Designing a minibinder for the archaeal ribonuclease VapC9

The binder covers a patch of VapC9 made of a short stretch of strand, a loop bearing a tyrosine, and a helix that mixes acidic and hydrophobic side chains, with arginines from another helix alongside. All structures and binding outcomes here are computed predictions, with no affinity measurements behind them.

Target sequence: MKVLLDTNILMAPEQLGLDVFSELERLGYLEWLVPQPVIEELSWLSEHSKKGRDRRAARVGLGLAARCARIPGYGEADDILETLAVDLGAAVLTSDRELKKRLSRRGITVIYPRQSRYLEIAMQKEY

Starting binder: QKLILKRVIIIVKTKDGETEIFAGAAKAKEDDDKPIEEIAEKLLKMAKEVGGDDAEYKIIRRN

Here is the predicted structure of the unmutated complex.
């Protein structure tokens, strides 16, 4: 199964100690995809974030992104994540509550961190 | 006037059988295709650097 990763999730292993890839494997997601706008956001954060911890987490995130398949693209990260999830039939791994709501309305499978310890697939039916 | 999300996907099937995907998105007025067309031109240029003359190209435009 395919999953797209957002910026904050790639920083989470350093910031929270979450083993994102082991959890994705546990859930059956073995094809890890990262859009280029997410990589660009990580690059910017690694150089310009005000907190040294966040710069380091972004640098670690770039290293983790290198273990993923990169998808070239232009546009806002959230727009590209939505576009790719629809056209590839991919899930999206995000901790952003507003992005989760936006994607769920489109019928996109969302994976999110719970209690900074593990990943959970969001319920796909809301009426 | 409200902005809408315009999207493009370029799919490249290389001579070796590899598939490469390029994605673009821009918000613009419904009748303004310039932003997404500029993105599509950039993506197609990148795609041709990967695929070359012998690759198969598919371009999907969505609003």

The binder has 63 residues, and every residue named with a higher number belongs to the target. Each design is made from the parent sequence, meaning the best so far, and is compared with it.

Q: Binder L43, in the helix, rests against target G73 and Y74. What does L43N do?

A: This design is a poorer predicted binder. N43 still meets Y74 but loses G73. A polar amide is probably a less suitable neighbor than leucine for the tyrosine ring.

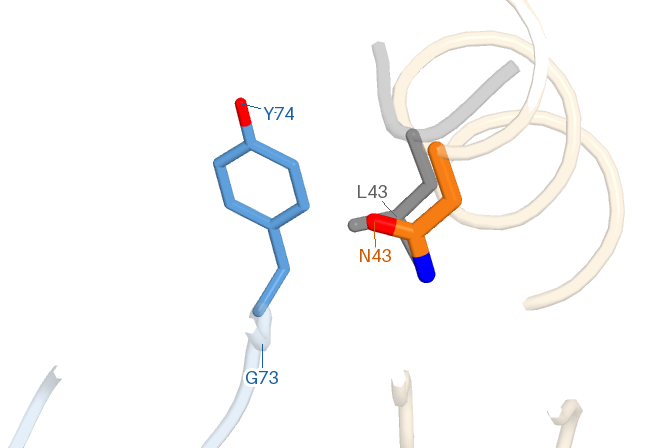
L43N beside target G73 and Y74, with the old side chain gray, the new one orange and target residues blue. The close-ups each come from a single predicted structure, whose polar contacts are dashed; the discussion ignores those that don't recur across predictions.

Q: L5, on the binder's first strand, lies against target D79. How does L5E fare?

A: It is predicted to bind far worse, and no reliable pose emerges. The likely cause is repulsion between the new carboxylate and D79.

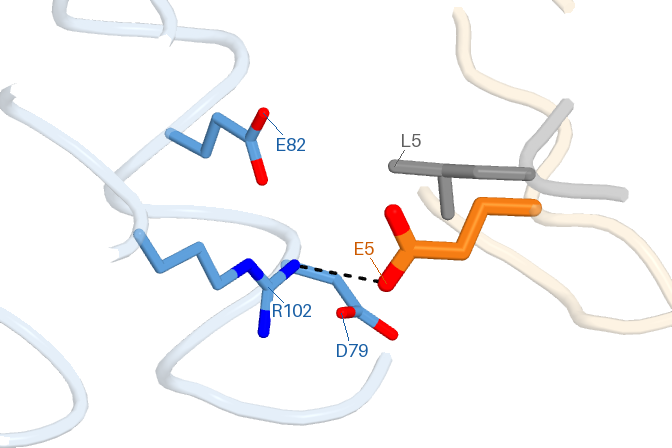
L5E with target D79, E82 and R102.

Q: On the second strand, G24 grazes target Y74 and I80, while K27 forms a salt bridge with D79 near the like-charged R102. What follows from G24H with K27T?

A: The result is a much poorer predicted binder with no dependable placement. Histidine may crowd the interface, and threonine cannot form the salt bridge, but their effects cannot be separated.

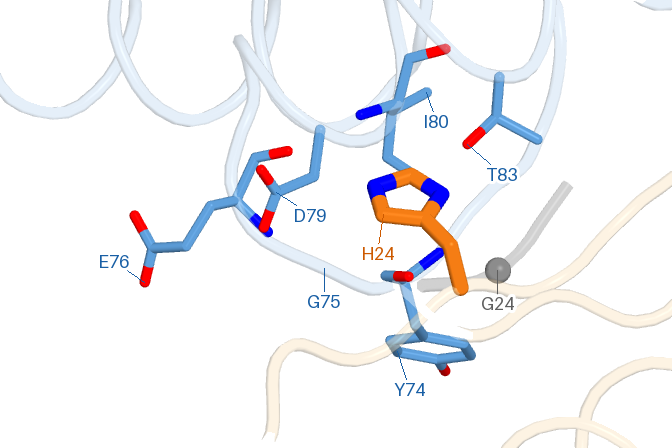
G24H overlaid on the parent's pose, with target Y74, D79 and I80.

Q: What happens with K27R alone, at the lysine that pairs with target D79?

A: The design is predicted to bind better and becomes the parent sequence. R27 keeps both the salt bridge and the proximity to R102. The contacts do not explain the gain, though arginine's broad guanidinium group may engage the carboxylate more favorably.

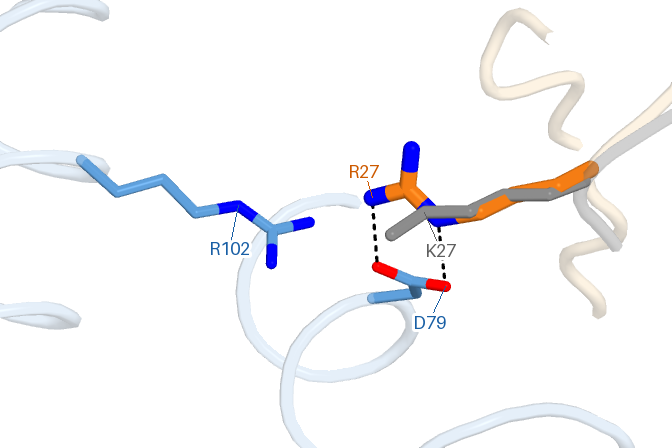
K27R with target D79 and R102.

Q: First-strand R7 touches target T83 and sits near the like-charged R106, while second-strand F22 leans on P72. How do R7F and F22Y perform together?

A: They make a poorer predicted binder. F7 still touches T83, and Y22 still touches P72. Removing the like-charge pairing brings no net benefit, and the contacts do not show which change is costly.

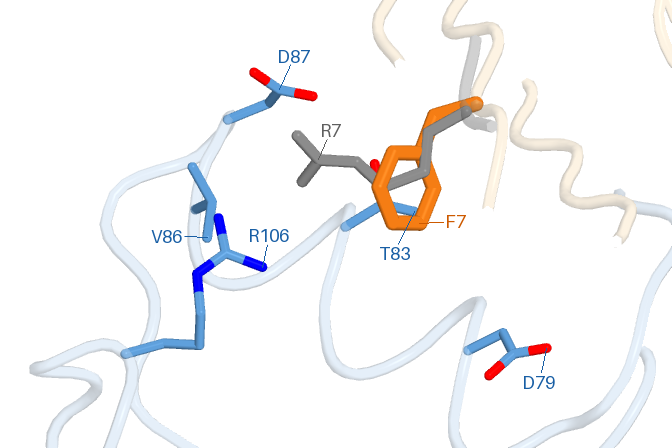
R7F with target D79, T83, D87 and R106.

Q: R27 forms a salt bridge with target D79, and third-strand R62 both touches and pairs with D87. What is the effect of R27I with R62K?

A: Predicted binding is far worse, and the complex cannot be modelled with confidence. Isoleucine gives up the charge facing D79, and lysine may imperfectly replace arginine at D87. Either or both could be responsible.

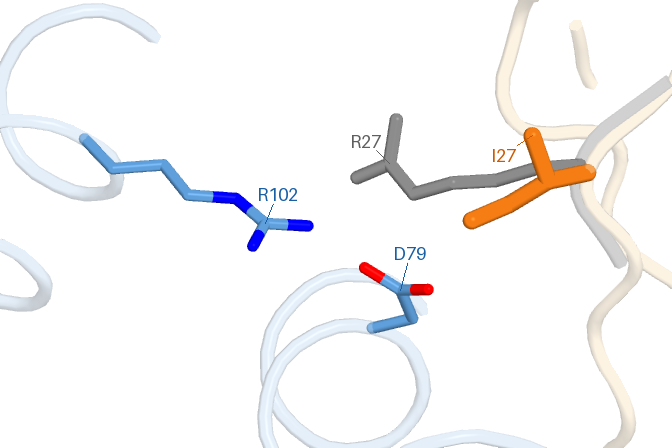
R27I overlaid on the parent's pose, with target D79 and R102.

Q: Neither E20 on the second strand nor K29 in a binder loop makes lasting contact with the target. What comes of E20H with K29P?

A: This is a better predicted binder, and both changes enter the parent sequence. Neither new residue engages the target, so any benefit is presumably indirect. Proline might stiffen the loop, for example, but neither change is tested alone.

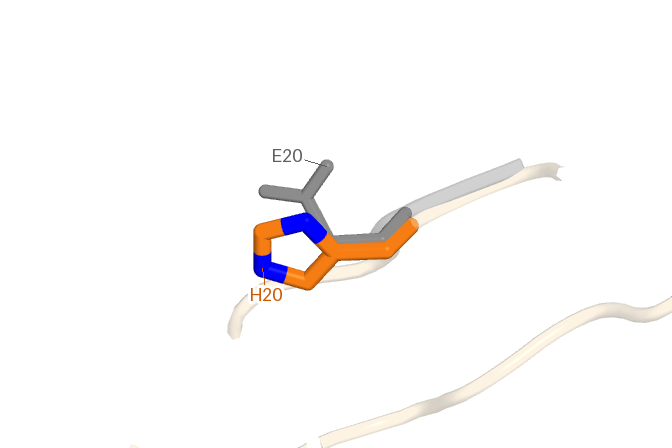
E20H, with no target residue near enough to draw.

Q: Second-strand I21 contacts target I71 and L88. A23 makes backbone hydrogen bonds with P72 and Y74 and nestles against I80 and L84. What do I21P and A23Y do?

A: The design is predicted to bind much worse. P21 only brushes P72. Y23 keeps the backbone bonds, touches I71, L84 and D87, and hydrogen-bonds to D87. New contacts appear elsewhere, including binder L5 with E82, but binder I9 loses T83, L84 and D87. The bulky ring may displace I9, while proline sheds hydrophobic contact and may distort the strand.

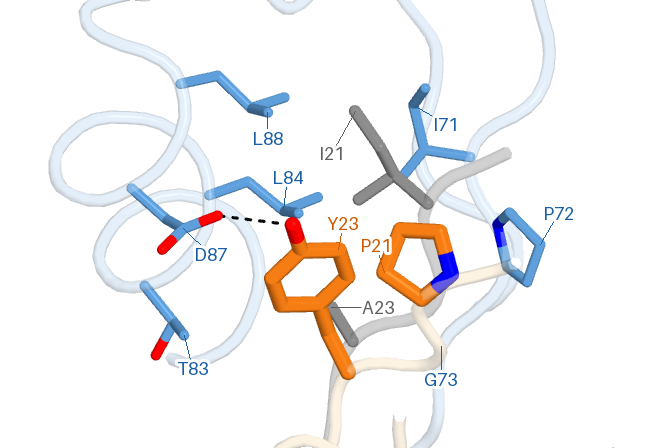
A23Y and I21P with target I71, P72, L84, D87 and L88.

Q: First-strand I9 touches target T83, L84 and D87, whereas second-strand E18 has no persistent target contact. How does I9V with E18K compare?

A: The pair yields a better predicted binder and is carried into the parent sequence. V9 touches only D87, binder I60 now reaches D87 too, and K18 stays clear of the target. Valine may let the sheet settle more closely, or the added positive charge may suit the acidic patch. The credit cannot be assigned.

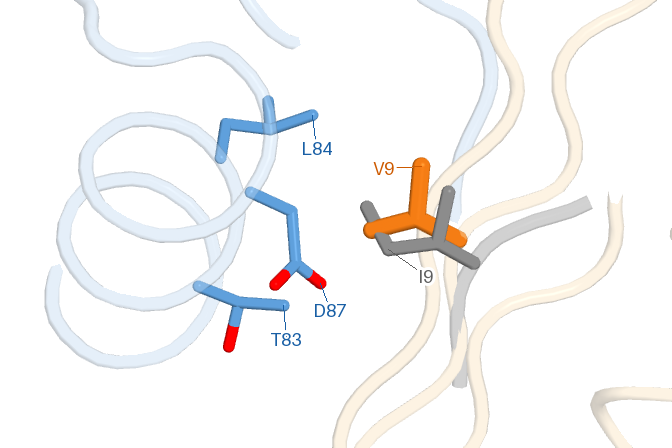
I9V with target T83, L84 and D87.

Q: Binder L5 contacts target D79, and L43 contacts Y74. What about L5F with L43R?

A: It is predicted to bind far worse, with no trustworthy pose. A rigid ring may fit badly beside D79, and a charge may disturb the packing around Y74, though both explanations are conjecture.

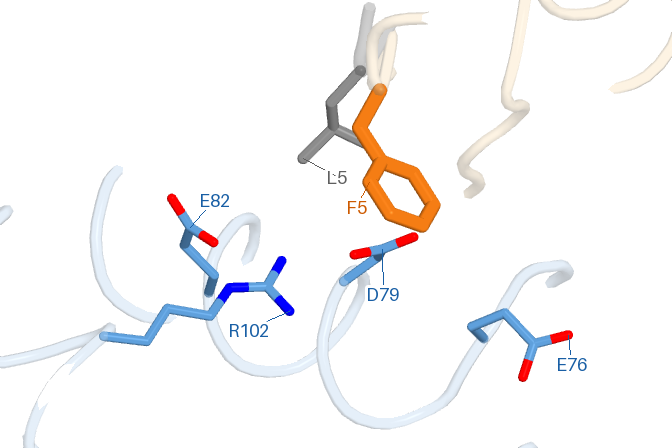
L5F overlaid on the parent's pose, with target E76, D79, E82 and R102.

Q: L5 rests on target D79, which is also R27's salt-bridge partner. What results from L5M with R27D?

A: A poorer predicted binder results. M5 keeps the contact, but D27 puts a negative charge near D79, and binder A25 loses its packing on D79 and I80. The charge reversal is a plausible cause, although methionine may contribute. Because this design keeps a pose, a missing salt bridge alone may not explain the larger predicted losses with T27 and I27.

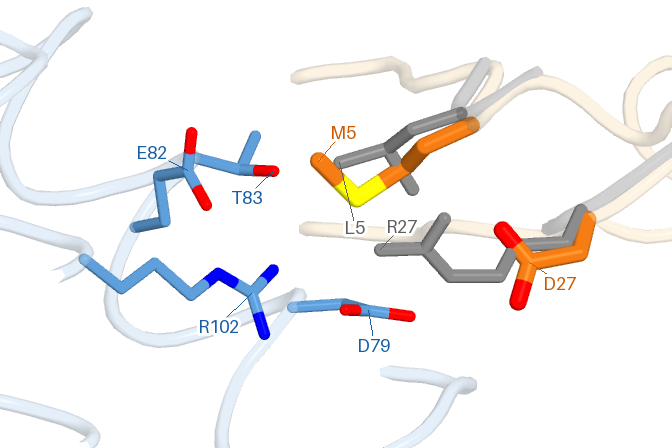
L5M and R27D with target D79, E82 and R102.

Q: L5 touches target D79. In the current parent, R7 forms a salt bridge with E82, rests on T83 and remains near R106. How do L5S and R7I fare?

A: Together they are predicted to bind worse. S5 hydrogen-bonds to D79, and I7 touches D79 and T83 but cannot pair with E82. Binder A25 and R27 gain contact with E76, and R62 hydrogen-bonds to T83. Meanwhile V9 and I60 lose D87, and A23 loses I80. The new contacts apparently do not make up for the lost packing and salt bridge.

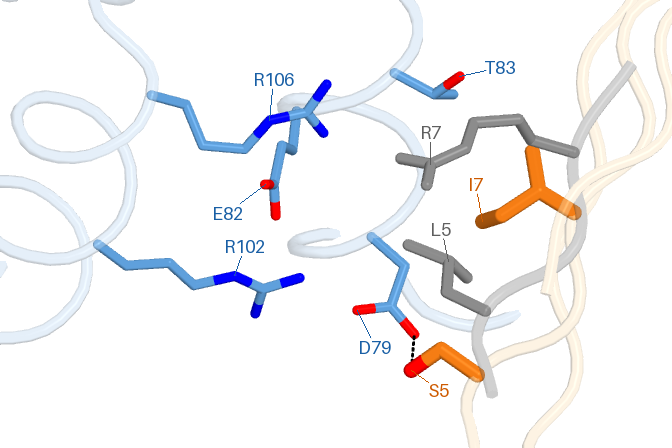
R7I and L5S with target D79, E82, T83 and R106.

Q: A23 bonds to the target loop's backbone and sits against I80 and L84, while third-strand I60 lies on D87. What do A23S and I60S bring?

A: They give a far poorer predicted binder. S23 retains alanine's contacts, but S60 hardly reaches D87, and binder R62 stops packing against that residue. Thinner coverage of D87 may be to blame, as may a hydroxyl placed against hydrophobic I80 and L84.

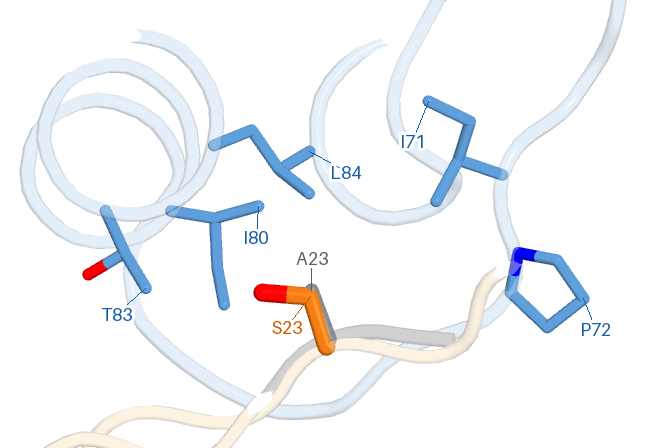
A23S with target P72, I80 and L84.

Q: K48, in the binder's helix, has no regular contact with the target. What does K48R do?

A: Predicted binding is about the same, and the parent sequence keeps K48. R48 also stays off the target and preserves the charge, which probably explains the lack of effect.

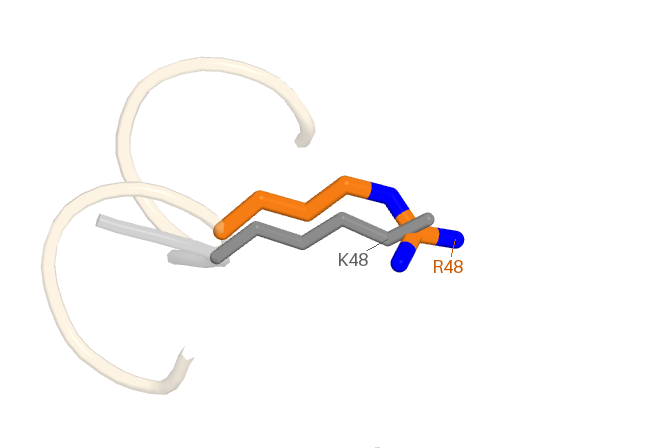
K48R, with no target residue within drawing range.

Q: R7 pairs with target E82 and lies across T83, near R106. What happens with R7N?

A: The design is predicted to bind much worse and has no convincing pose. Short, neutral asparagine cannot form the salt bridge and probably covers T83 poorly. That fits the milder losses in the designs carrying F7 or I7, which still touch T83.

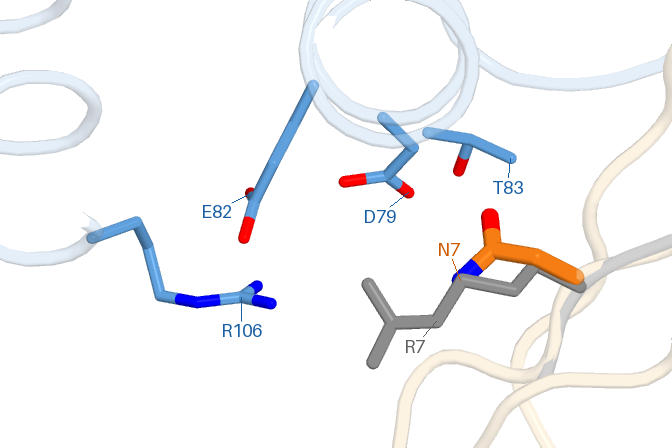
R7N overlaid on the parent's pose, with target E82, T83 and R106.

Q: V9 touches target D87, and M46 in the binder's helix touches P72. How does V9Y with M46L turn out?

A: It is a much poorer predicted binder, and its placement is uncertain. Tyrosine may be too large for a site that accommodates valine or isoleucine, but branched L46 could also fit badly against P72.

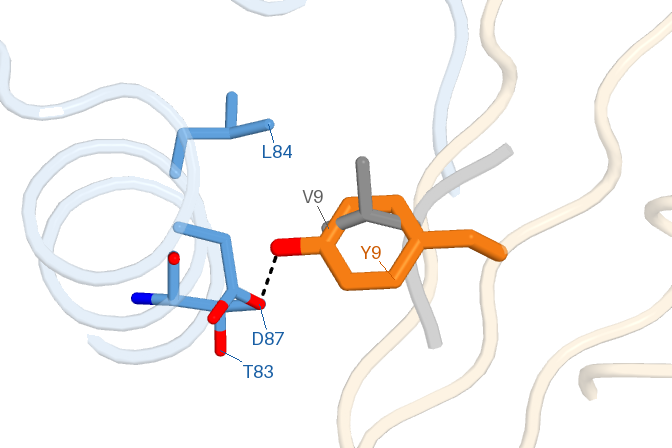
V9Y with target T83, L84 and D87.

Q: Binder F22 contacts target P72, and L43 contacts Y74. What is the outcome of F22M with L43Q?

A: This design is predicted to bind far worse. Both new residues keep those contacts, yet binder I21 loses I71, A25 loses I80 and M46 loses P72. Replacing an aromatic ring and a leucine may loosen the surface that cradles the target loop, though each change's share is unknown.

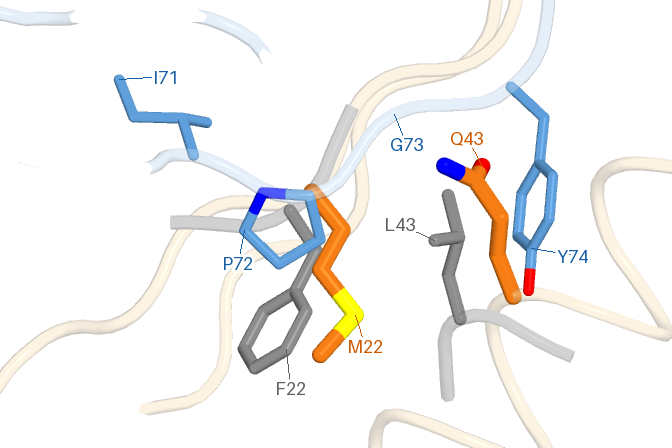
L43Q and F22M with target I71, P72, G73 and Y74.

The best design overall carries I9V, E18K, E20H, K27R and K29P. It is predicted to bind far better than the starting binder, and its interface is modelled with confidence.

Final binder: QKLILKRVVIIVKTKDGKTHIFAGAARAPEDDDKPIEEIAEKLLKMAKEVGGDDAEYKIIRRN

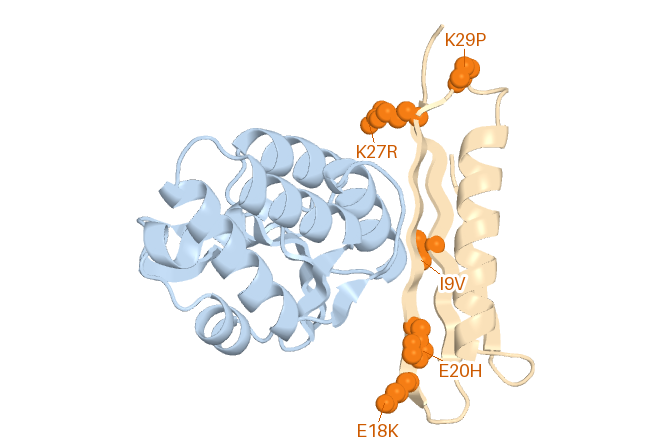
The whole final complex, with the target pale blue, the binder pale orange and side chains that differ from the start as orange spheres.

Against this target, the predictions favor a binder strand whose A23 and A25 hydrogen-bond to the loop backbone at P72 and Y74 while their small side chains fit against the target helix. Hydrophobic residues surround them: binder I21 on I71 and L88, F22 and M46 on P72, and I39 and L43 on Y74, joined there by K42. Along the acidic helix, the predictions favor arginine at binder positions 27, 7 and 62, facing D79, E82 and D87 respectively. Leucine at 5, valine at 9 and isoleucine at 60 complete the packing.

The predictions disfavor acids near D79, a short polar residue at 7 and polar replacements for L43. Designs with bulky residues at 9, 23 or 24, proline at 21, or serines at 23 and 60 are also predicted to bind worse, although those changes are only tested in pairs.